Client: The target is a bacterial GIY-YIG nuclease family protein, with this sequence: MEIRQVLECFAGEFGGIASKFHIRQLKVNEAATCSESYVANPGVYVFWKPNAVVKVGRHLTNARKRALEHIGANTGGTMADLVGLEEARLLLFSVIDPADRHWVAAVEIYLEFKLSPEVRSARLG

The starting minibinder is: MKKKKYKDMTPEERQKYNRLRRLMKLVFDALKKAIKELKGAPVSKSTRKRLVKARDEMEELLQ

The two are predicted to dock like this:
Amino acid sequence: MEIRQVLECFAGEFGGIASKFHIRQLKVNEAATCSESYVANPGVYVFWKPNAVVKVGRHLTNARKRALEHIGANTGGTMADLVGLEEARLLLFSVIDPADRHWVAAVEIYLEFKLSPEVRSARLG
Amino acid sequence: MKKKKYKDMTPEERQKYNRLRRLMKLVFDALKKAIKELKGAPVSKSTRKRLVKARDEMEELLQ
């Protein structure tokens, strides 16, 4: 699945609330040093590599911080491989206003289902 | 998660348990709010059903 298709899945299902989100695409190896807007807001994170969505998750306070914990924790061989892969991307679907964080939960549930990531979420929090 | 009574947990075990329950409550509350705001829905019926199922599963885990 290509990144354009990931973005189209989001816009197609959540078009009515898409304006509440800021979408950022980062190289996985640059995510820790990024100072761009909204990366520390509540959001959905999507780890992507060519032809595959690797993981979908959410954090109801800080999407980038949670995404970086997955890389640092080395919780599986697939996640460790992303750190060294130049083409690997982290997509952040962050709410512009933290009061909209409830939509993060909804968007994550849809995307985790729709994108069929290689690493499944526990969905406990 | 229900293998040990709370009173029998170490302080470290209680801290992890309390944190997990707080996170589950935040997700449950978020799902309830999203489902309520989907009245007249911008999303598919399939997605709405999936959200309701997730809310109910979270409620059961919190019991």
């Amino acid at each position: 699945m290509e990144i354009r298709q990931v973005l189209e899945c989001f816009a197609g299902e959540f078009g009515g609330i898409a304006s509440k989100f800021h979408i950022r695409q980062l190289k996985v190896n640059e995510a820790a040093t990024c100072s761009e807007s909204y990366v520390a807001n509540p959001g959905v994170y999507v780890f992507w590599k060519p032809n595959a969505v690797v993981k979908v998750g959410r954090h109801l306070t800080n999407a980038r911080k949670r995404a970086l914990e997955h890389i640092g924790a080395n919780t599986g061989g697939t996640m460790a491989d992303l750190v060294g892969l130049e083409e690997a991307r982290l997509l952040l679907f962050s709410v512009i206003d933290p009061a909209d964080r409830h939509w993060v939960a909804a968007v994550e549930i849809y995307l985790e289902f729709k994108l069929s990531p290689e690493v499944r979420s526990a969905r406990l929090g | 998660m229900k293998k040990k009574k709370y009173k029998d947990m170490t302080p470290e075990e209680r801290q992890k348990y309390n944190r997990l329950r707080r996170l589950m409550k935040l997700v449950f509350d978020a799902l309830k709010k999203a489902i309520k705001e989907l009245k007249g829905a911008p999303v598919s019926k399939s997605t709405r059903k999936r959200l309701v199922k997730a809310r109910d599963e979270m409620e059961e885990l919190l019991q």

Consultant: All the complexes here are computer models, so every binding outcome is a prediction rather than a measurement.

Client: The first step changes the binder's alanine 30 to histidine and threonine 47 to serine. What happens?

Consultant: Predicted affinity decreases sharply, so the start remains our reference, the best design so far. There, Ala30 lies against target His102, while Thr47 hydrogen-bonds to target Glu13 and touches Tyr110. The variant cannot be placed reliably. Histidine may crowd a tight spot, and serine lacks threonine's methyl group, but their effects cannot be separated.

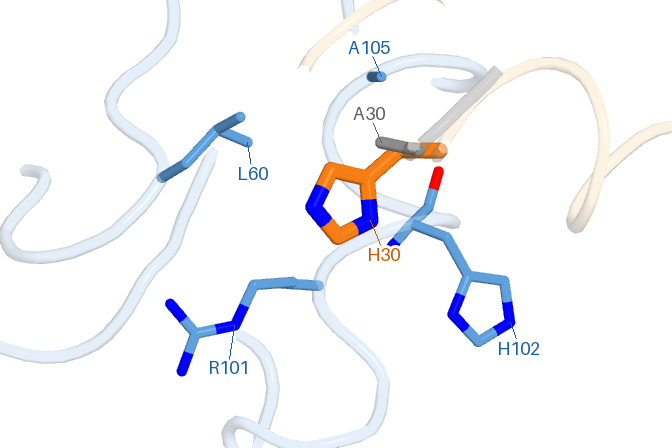
Alanine 30 to histidine near target His102 and Ala105, with the old side chain gray, the new one orange and target residues blue. Each close-up shows one of several predicted models, with close polar atoms joined by dashes; only those that persist from model to model count as bonds in the text.

Client: What about threonine 47 to tryptophan alone?

Consultant: It is predicted to bind far worse, with no dependable bound arrangement. Thr47, in the binder's second helix, offers a compact hydroxyl to the carboxylate of target Glu13. A bulky indole probably cannot fit there and preserve that bond.

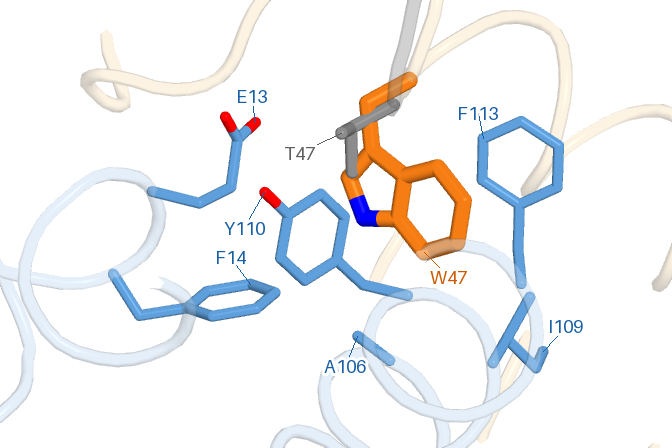
Threonine 47 to tryptophan, with target Glu13, Phe14 and Tyr110.

Client: And valine 27 to alanine with alanine 34 to glycine?

Consultant: The modelled interaction gets much weaker. In the reference's first helix, Val27 meets target Arg58 and Gly125, and Ala34 meets target His102. The variant's contacts are uncertain. Both changes remove nonpolar surface, and glycine can loosen a helix, so either could be responsible.

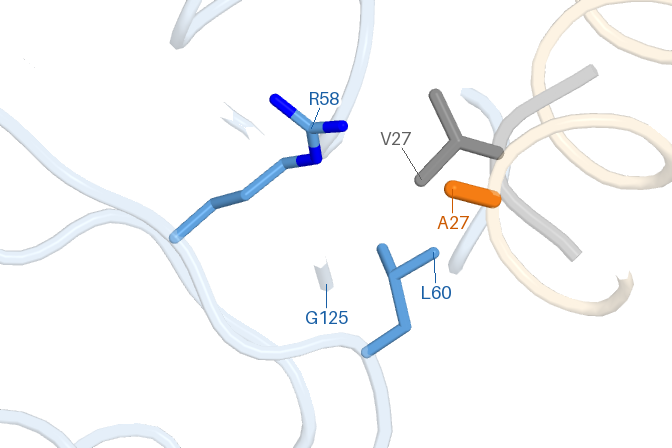
Valine 27 to alanine beside target Arg58, Leu60 and Gly125.

Client: How does lysine 33 to asparagine fare?

Consultant: Predicted affinity decreases steeply, and the binder's position becomes unclear. Its Lys33 rests against target His102, presumably using the long hydrocarbon part of the side chain. Asparagine is shorter, polar and less comfortable in a helix, which may explain the loss.

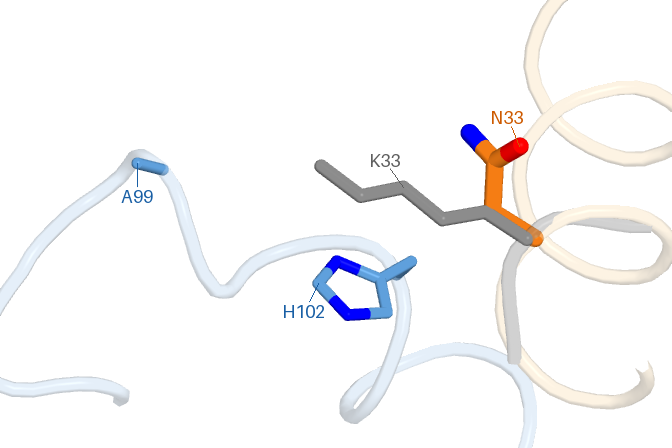
Lysine 33 to asparagine, overlaid on the reference pose near target Ala99 and His102.

Client: What does valine 27 to tyrosine do?

Consultant: This design is predicted to bind better and becomes the reference. Where valine touches target Arg58 and Gly125, Tyr27 keeps Arg58, gives up Gly125 and reaches Leu60 and Ala105. The ring likely covers nonpolar surface beyond valine's reach, and aromatic rings also sit well against arginine.

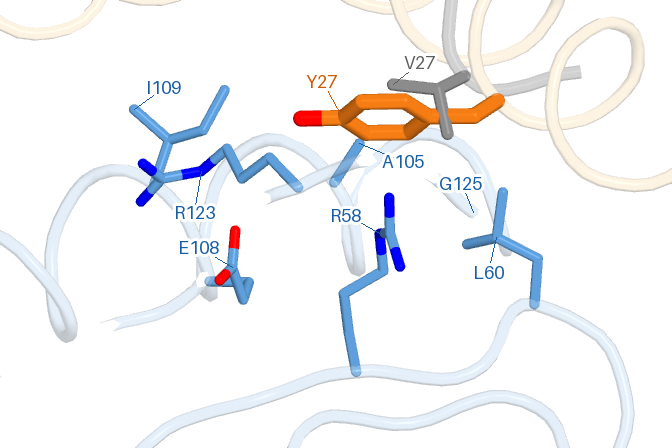
Valine 27 to tyrosine among target Arg58, Leu60, Ala105 and Gly125.

Client: With Tyr27 carried forward, what about leucine 26 to glutamate and leucine 38 to phenylalanine?

Consultant: The pair makes the modelled interaction far weaker. In the reference, Leu26 touches target Leu60 and Leu38 touches target Trp103, but the variant yields no trustworthy complex to compare. Glutamate puts charge beside a nonpolar residue, and phenylalanine may crowd the tryptophan. This step alone cannot tell which matters.

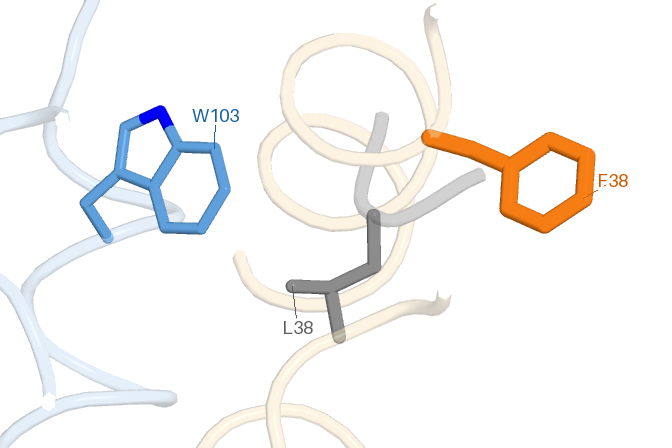
Leucine 38 to phenylalanine, superimposed on the reference pose beside target Trp103.

Client: Suppose we change leucine 38 to isoleucine and threonine 47 to histidine.

Consultant: Predicted affinity decreases greatly, and the new contacts cannot be read with confidence. Isoleucine branches closer to the backbone, which could spoil the fit against target Trp103. Histidine may be unable to reproduce threonine's hydrogen bond to target Glu13. Neither change is kept.

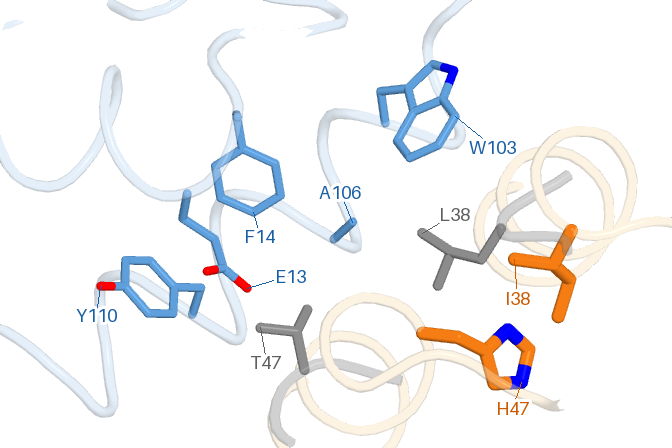
Threonine 47 to histidine and leucine 38 to isoleucine, laid onto the reference pose near target Glu13 and Trp103.

Client: How about tyrosine 27 to methionine with leucine 51 to arginine?

Consultant: That variant is predicted to bind much worse and has no well-defined placement. Methionine removes the ring lying against target Arg58, Leu60 and Ala105. Binder Leu51 sits against target Ala106 and Ile109, a nonpolar patch where burying arginine's charge would probably be costly. Both changes may contribute.

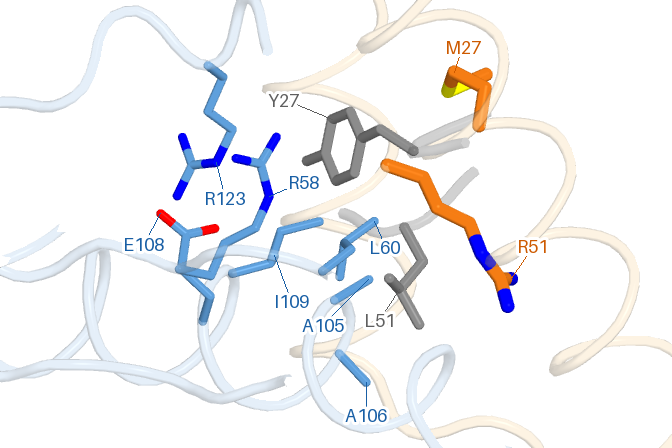
Tyrosine 27 to methionine and leucine 51 to arginine, overlaid on the reference pose with target Arg58, Leu60, Ala106 and Ile109.

Client: What comes of leucine 26 to glutamate with proline 42 to glycine?

Consultant: The modelled interaction gets stronger, and both changes enter the reference. Glu26 only grazes target Leu60, which leucine contacts more fully. In the binder's loop, Pro42 brushes target Glu13 and Gly16, while Gly42 brushes just Glu13. Elsewhere, binder Leu31 gains contact with target Ile109 as binder Arg50 loses it, and binder Thr47 settles against target Glu13 and Tyr110.

The changed residues' own contacts do not explain the gain. A more flexible loop might let the helices adjust, though neither change is isolated. Since Glu26 is tolerated here, Phe38 looks the likelier problem in the earlier pair.

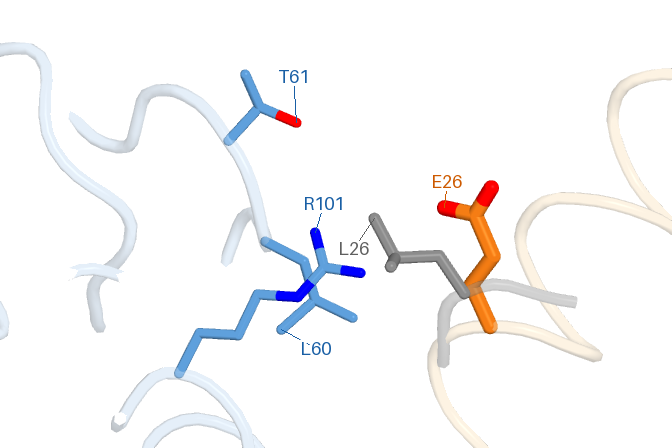
Leucine 26 to glutamate near target Leu60, Thr61 and Arg101.

Client: Next is lysine 33 to leucine with leucine 38 to alanine. What is the result?

Consultant: Predicted affinity increases, making this the new reference. Leu33 keeps lysine's contact with target His102. Ala38 hardly reaches target Trp103, but binder Val43 now meets that ring. Some contacts disappear: binder Met24, Leu31 and Val43 part from target Leu124, Ile109 and Glu13, respectively.

Leucine, like lysine and unlike asparagine, offers hydrocarbon surface and favors a helix, while alanine may make room around Trp103. Both are plausible reasons, and the credit belongs to the pair.

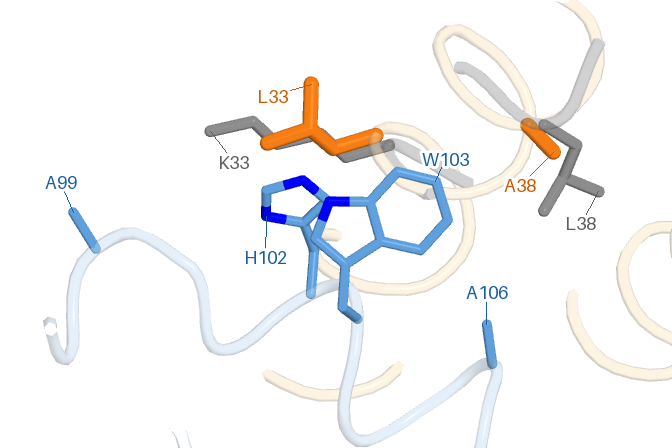
Lysine 33 to leucine and leucine 38 to alanine beside target His102 and Trp103.

Client: And serine 44 to threonine with alanine 54 to proline?

Consultant: The design is predicted to bind far worse, with no convincing docked structure. In the reference, loop residue Ser44 hydrogen-bonds to target Glu13 through both backbone and side chain, and Ala54 lightly touches target Ile109. Threonine's extra methyl could disturb those bonds, or proline could kink the second helix.

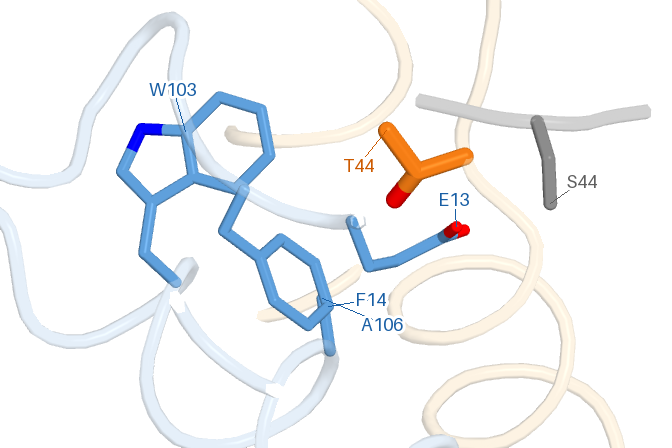
Serine 44 to threonine, placed on the reference pose near target Glu13 and Phe14.

Client: What about alanine 30 to asparagine and alanine 41 to tryptophan?

Consultant: There is a large decrease in predicted affinity. These binder alanines lie against target rings, Ala30 at His102 and Ala41 at Trp103. The variant's geometry is unresolved, but larger side chains at either spot might hold the first helix away from the target.

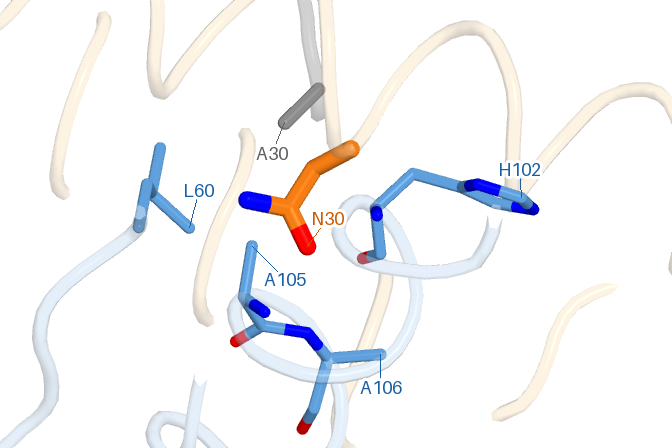
Alanine 30 to asparagine, superimposed on the reference pose by target His102 and Ala105.

Client: How does glutamate 37 to lysine compare?

Consultant: Predicted affinity is essentially unchanged, so the reference keeps Glu37. Glutamate hydrogen-bonds to target His102 and lies against both His102 and Trp103. Lysine retains only the Trp103 contact, and binder Val43 loses its own contact with that ring. Apparently neither the hydrogen bond nor the negative charge is essential here.

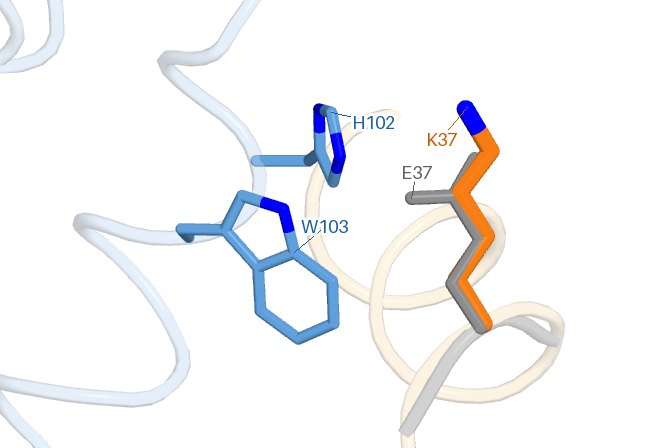
Glutamate 37 to lysine next to target His102 and Trp103.

Client: What happens with tyrosine 27 to tryptophan and arginine 50 to histidine?

Consultant: The modelled interaction gets weaker, and the reference stands. Trp27 keeps tyrosine's contacts with target Arg58, Leu60 and Ala105 and adds Ile109. Binder Arg50 touches target Ile109 and Phe113 in the current reference, whereas His50 keeps only Phe113. Binder Thr47 also gains contact with target Tyr110. These contacts do not readily explain the decline. Tryptophan may fit less comfortably, or arginine's reach may matter.

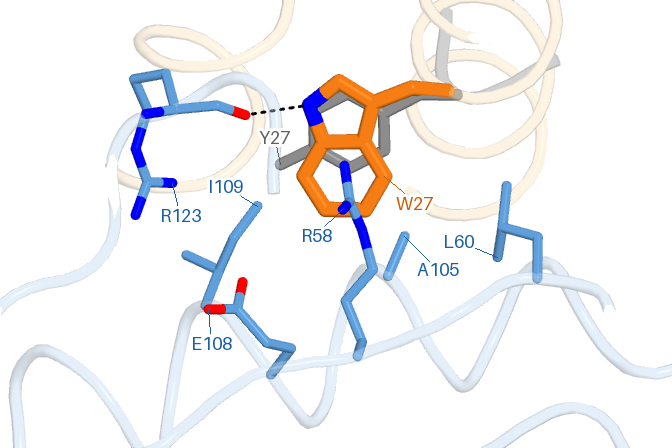
Tyrosine 27 to tryptophan among target Arg58, Leu60, Ala105 and Ile109.

Client: And alanine 41 to asparagine by itself?

Consultant: It is predicted to bind much worse, and no reliable complex emerges. The methyl group of binder Ala41 rests against target Trp103, where a larger, polar amide probably fits poorly. The earlier pair containing Trp41 is also consistent with a need for something small.

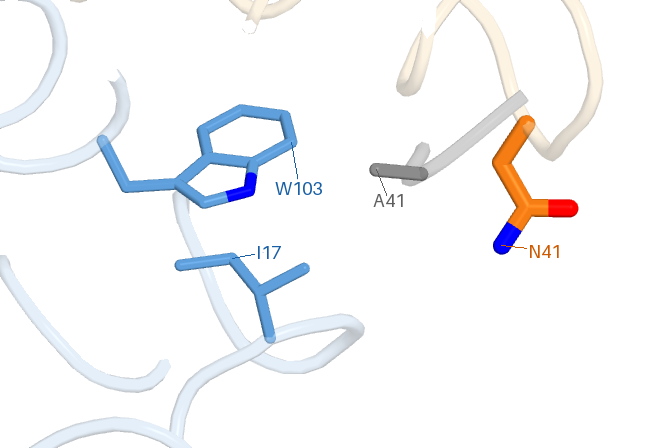
Alanine 41 to asparagine, laid onto the reference pose near target Ile17 and Trp103.

Client: What does glutamate 26 to arginine give?

Consultant: The modelled interaction stays about as strong, and Glu26 remains. Glutamate only skims target Leu60 and Arg101, while arginine lies against Leu60 and hydrogen-bonds to target Thr61. The added contacts bring no clear benefit, perhaps because ordering a long side chain and stripping away its water offsets them.

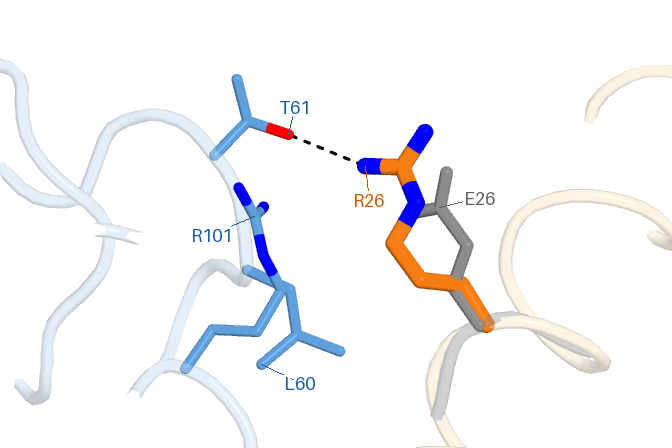
Glutamate 26 to arginine with target Leu60, Thr61 and Arg101.

Client: How about glutamate 37 to threonine with threonine 47 to lysine?

Consultant: Predicted affinity decreases drastically, leaving the binding arrangement uncertain. Threonine may lose glutamate's contacts with target His102 and Trp103, and it suits a helix less well. Lys47 complements the charge of target Glu13 but may be too long to replace threonine's hydrogen bond. Earlier steps make position 47 the stronger suspect, without settling it.

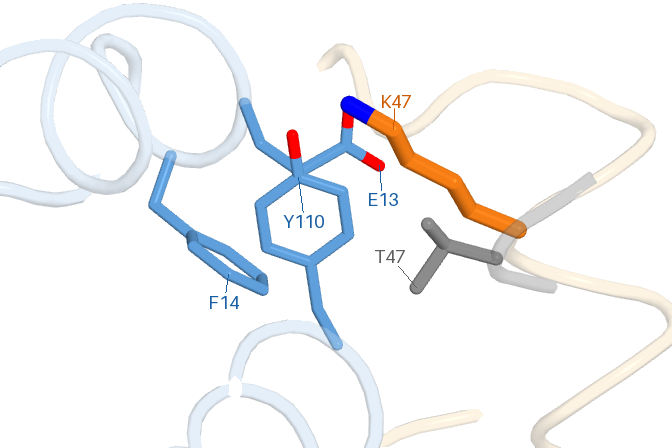
Threonine 47 to lysine, overlaid on the reference pose beside target Glu13, Phe14 and Tyr110.

Client: Which design is best overall?

Consultant: The reference carrying Glu26, Tyr27, Leu33, Ala38 and Gly42, which is predicted to bind far better than the start and has a confidently modelled interface. Its sequence is: MKKKKYKDMTPEERQKYNRLRRLMKEYFDALKLAIKEAKGAGVSKSTRKRLVKARDEMEELLQ

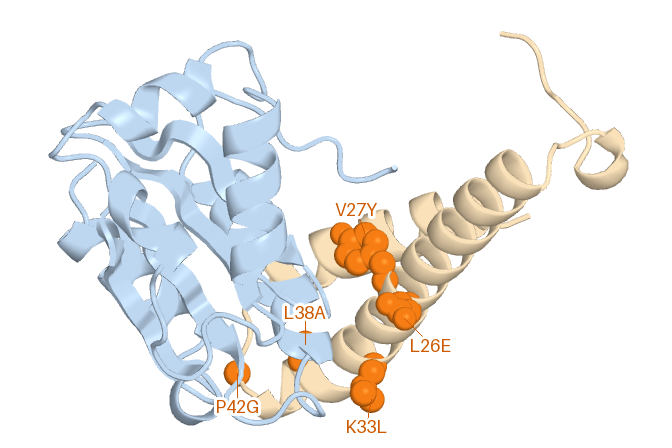
The whole final complex, with the target pale blue, the binder pale orange and side chains that differ from the start as orange spheres.

Client: So what does this target want from a binder?

Consultant: Along the first helix, the predictions favor tyrosine at 27, spanning target Arg58, Leu60 and Ala105. Around target His102 and Trp103, they favor close nonpolar contact: alanine at binder positions 30, 34 and 41, valine at 43 in the loop, and leucine at 33 paired with alanine at 38.

At target Glu13, they favor the small hydroxyl side chains of binder Ser44 and Thr47. The second helix also supplies Leu51 against target Ala106 and Ile109, and Arg50 along target Ile109 and Phe113. Binder positions 26 and 37 accept either charge.

The predictions argue against asparagine at 33 or 41 and bulk at 47. With less certainty, because the evidence comes from paired changes, they also discourage larger residues at 30, phenylalanine at 38, charge at 51, and glycine or proline within the helices. They appear to favor a close fit, since extra contacts alone do not ensure higher predicted affinity.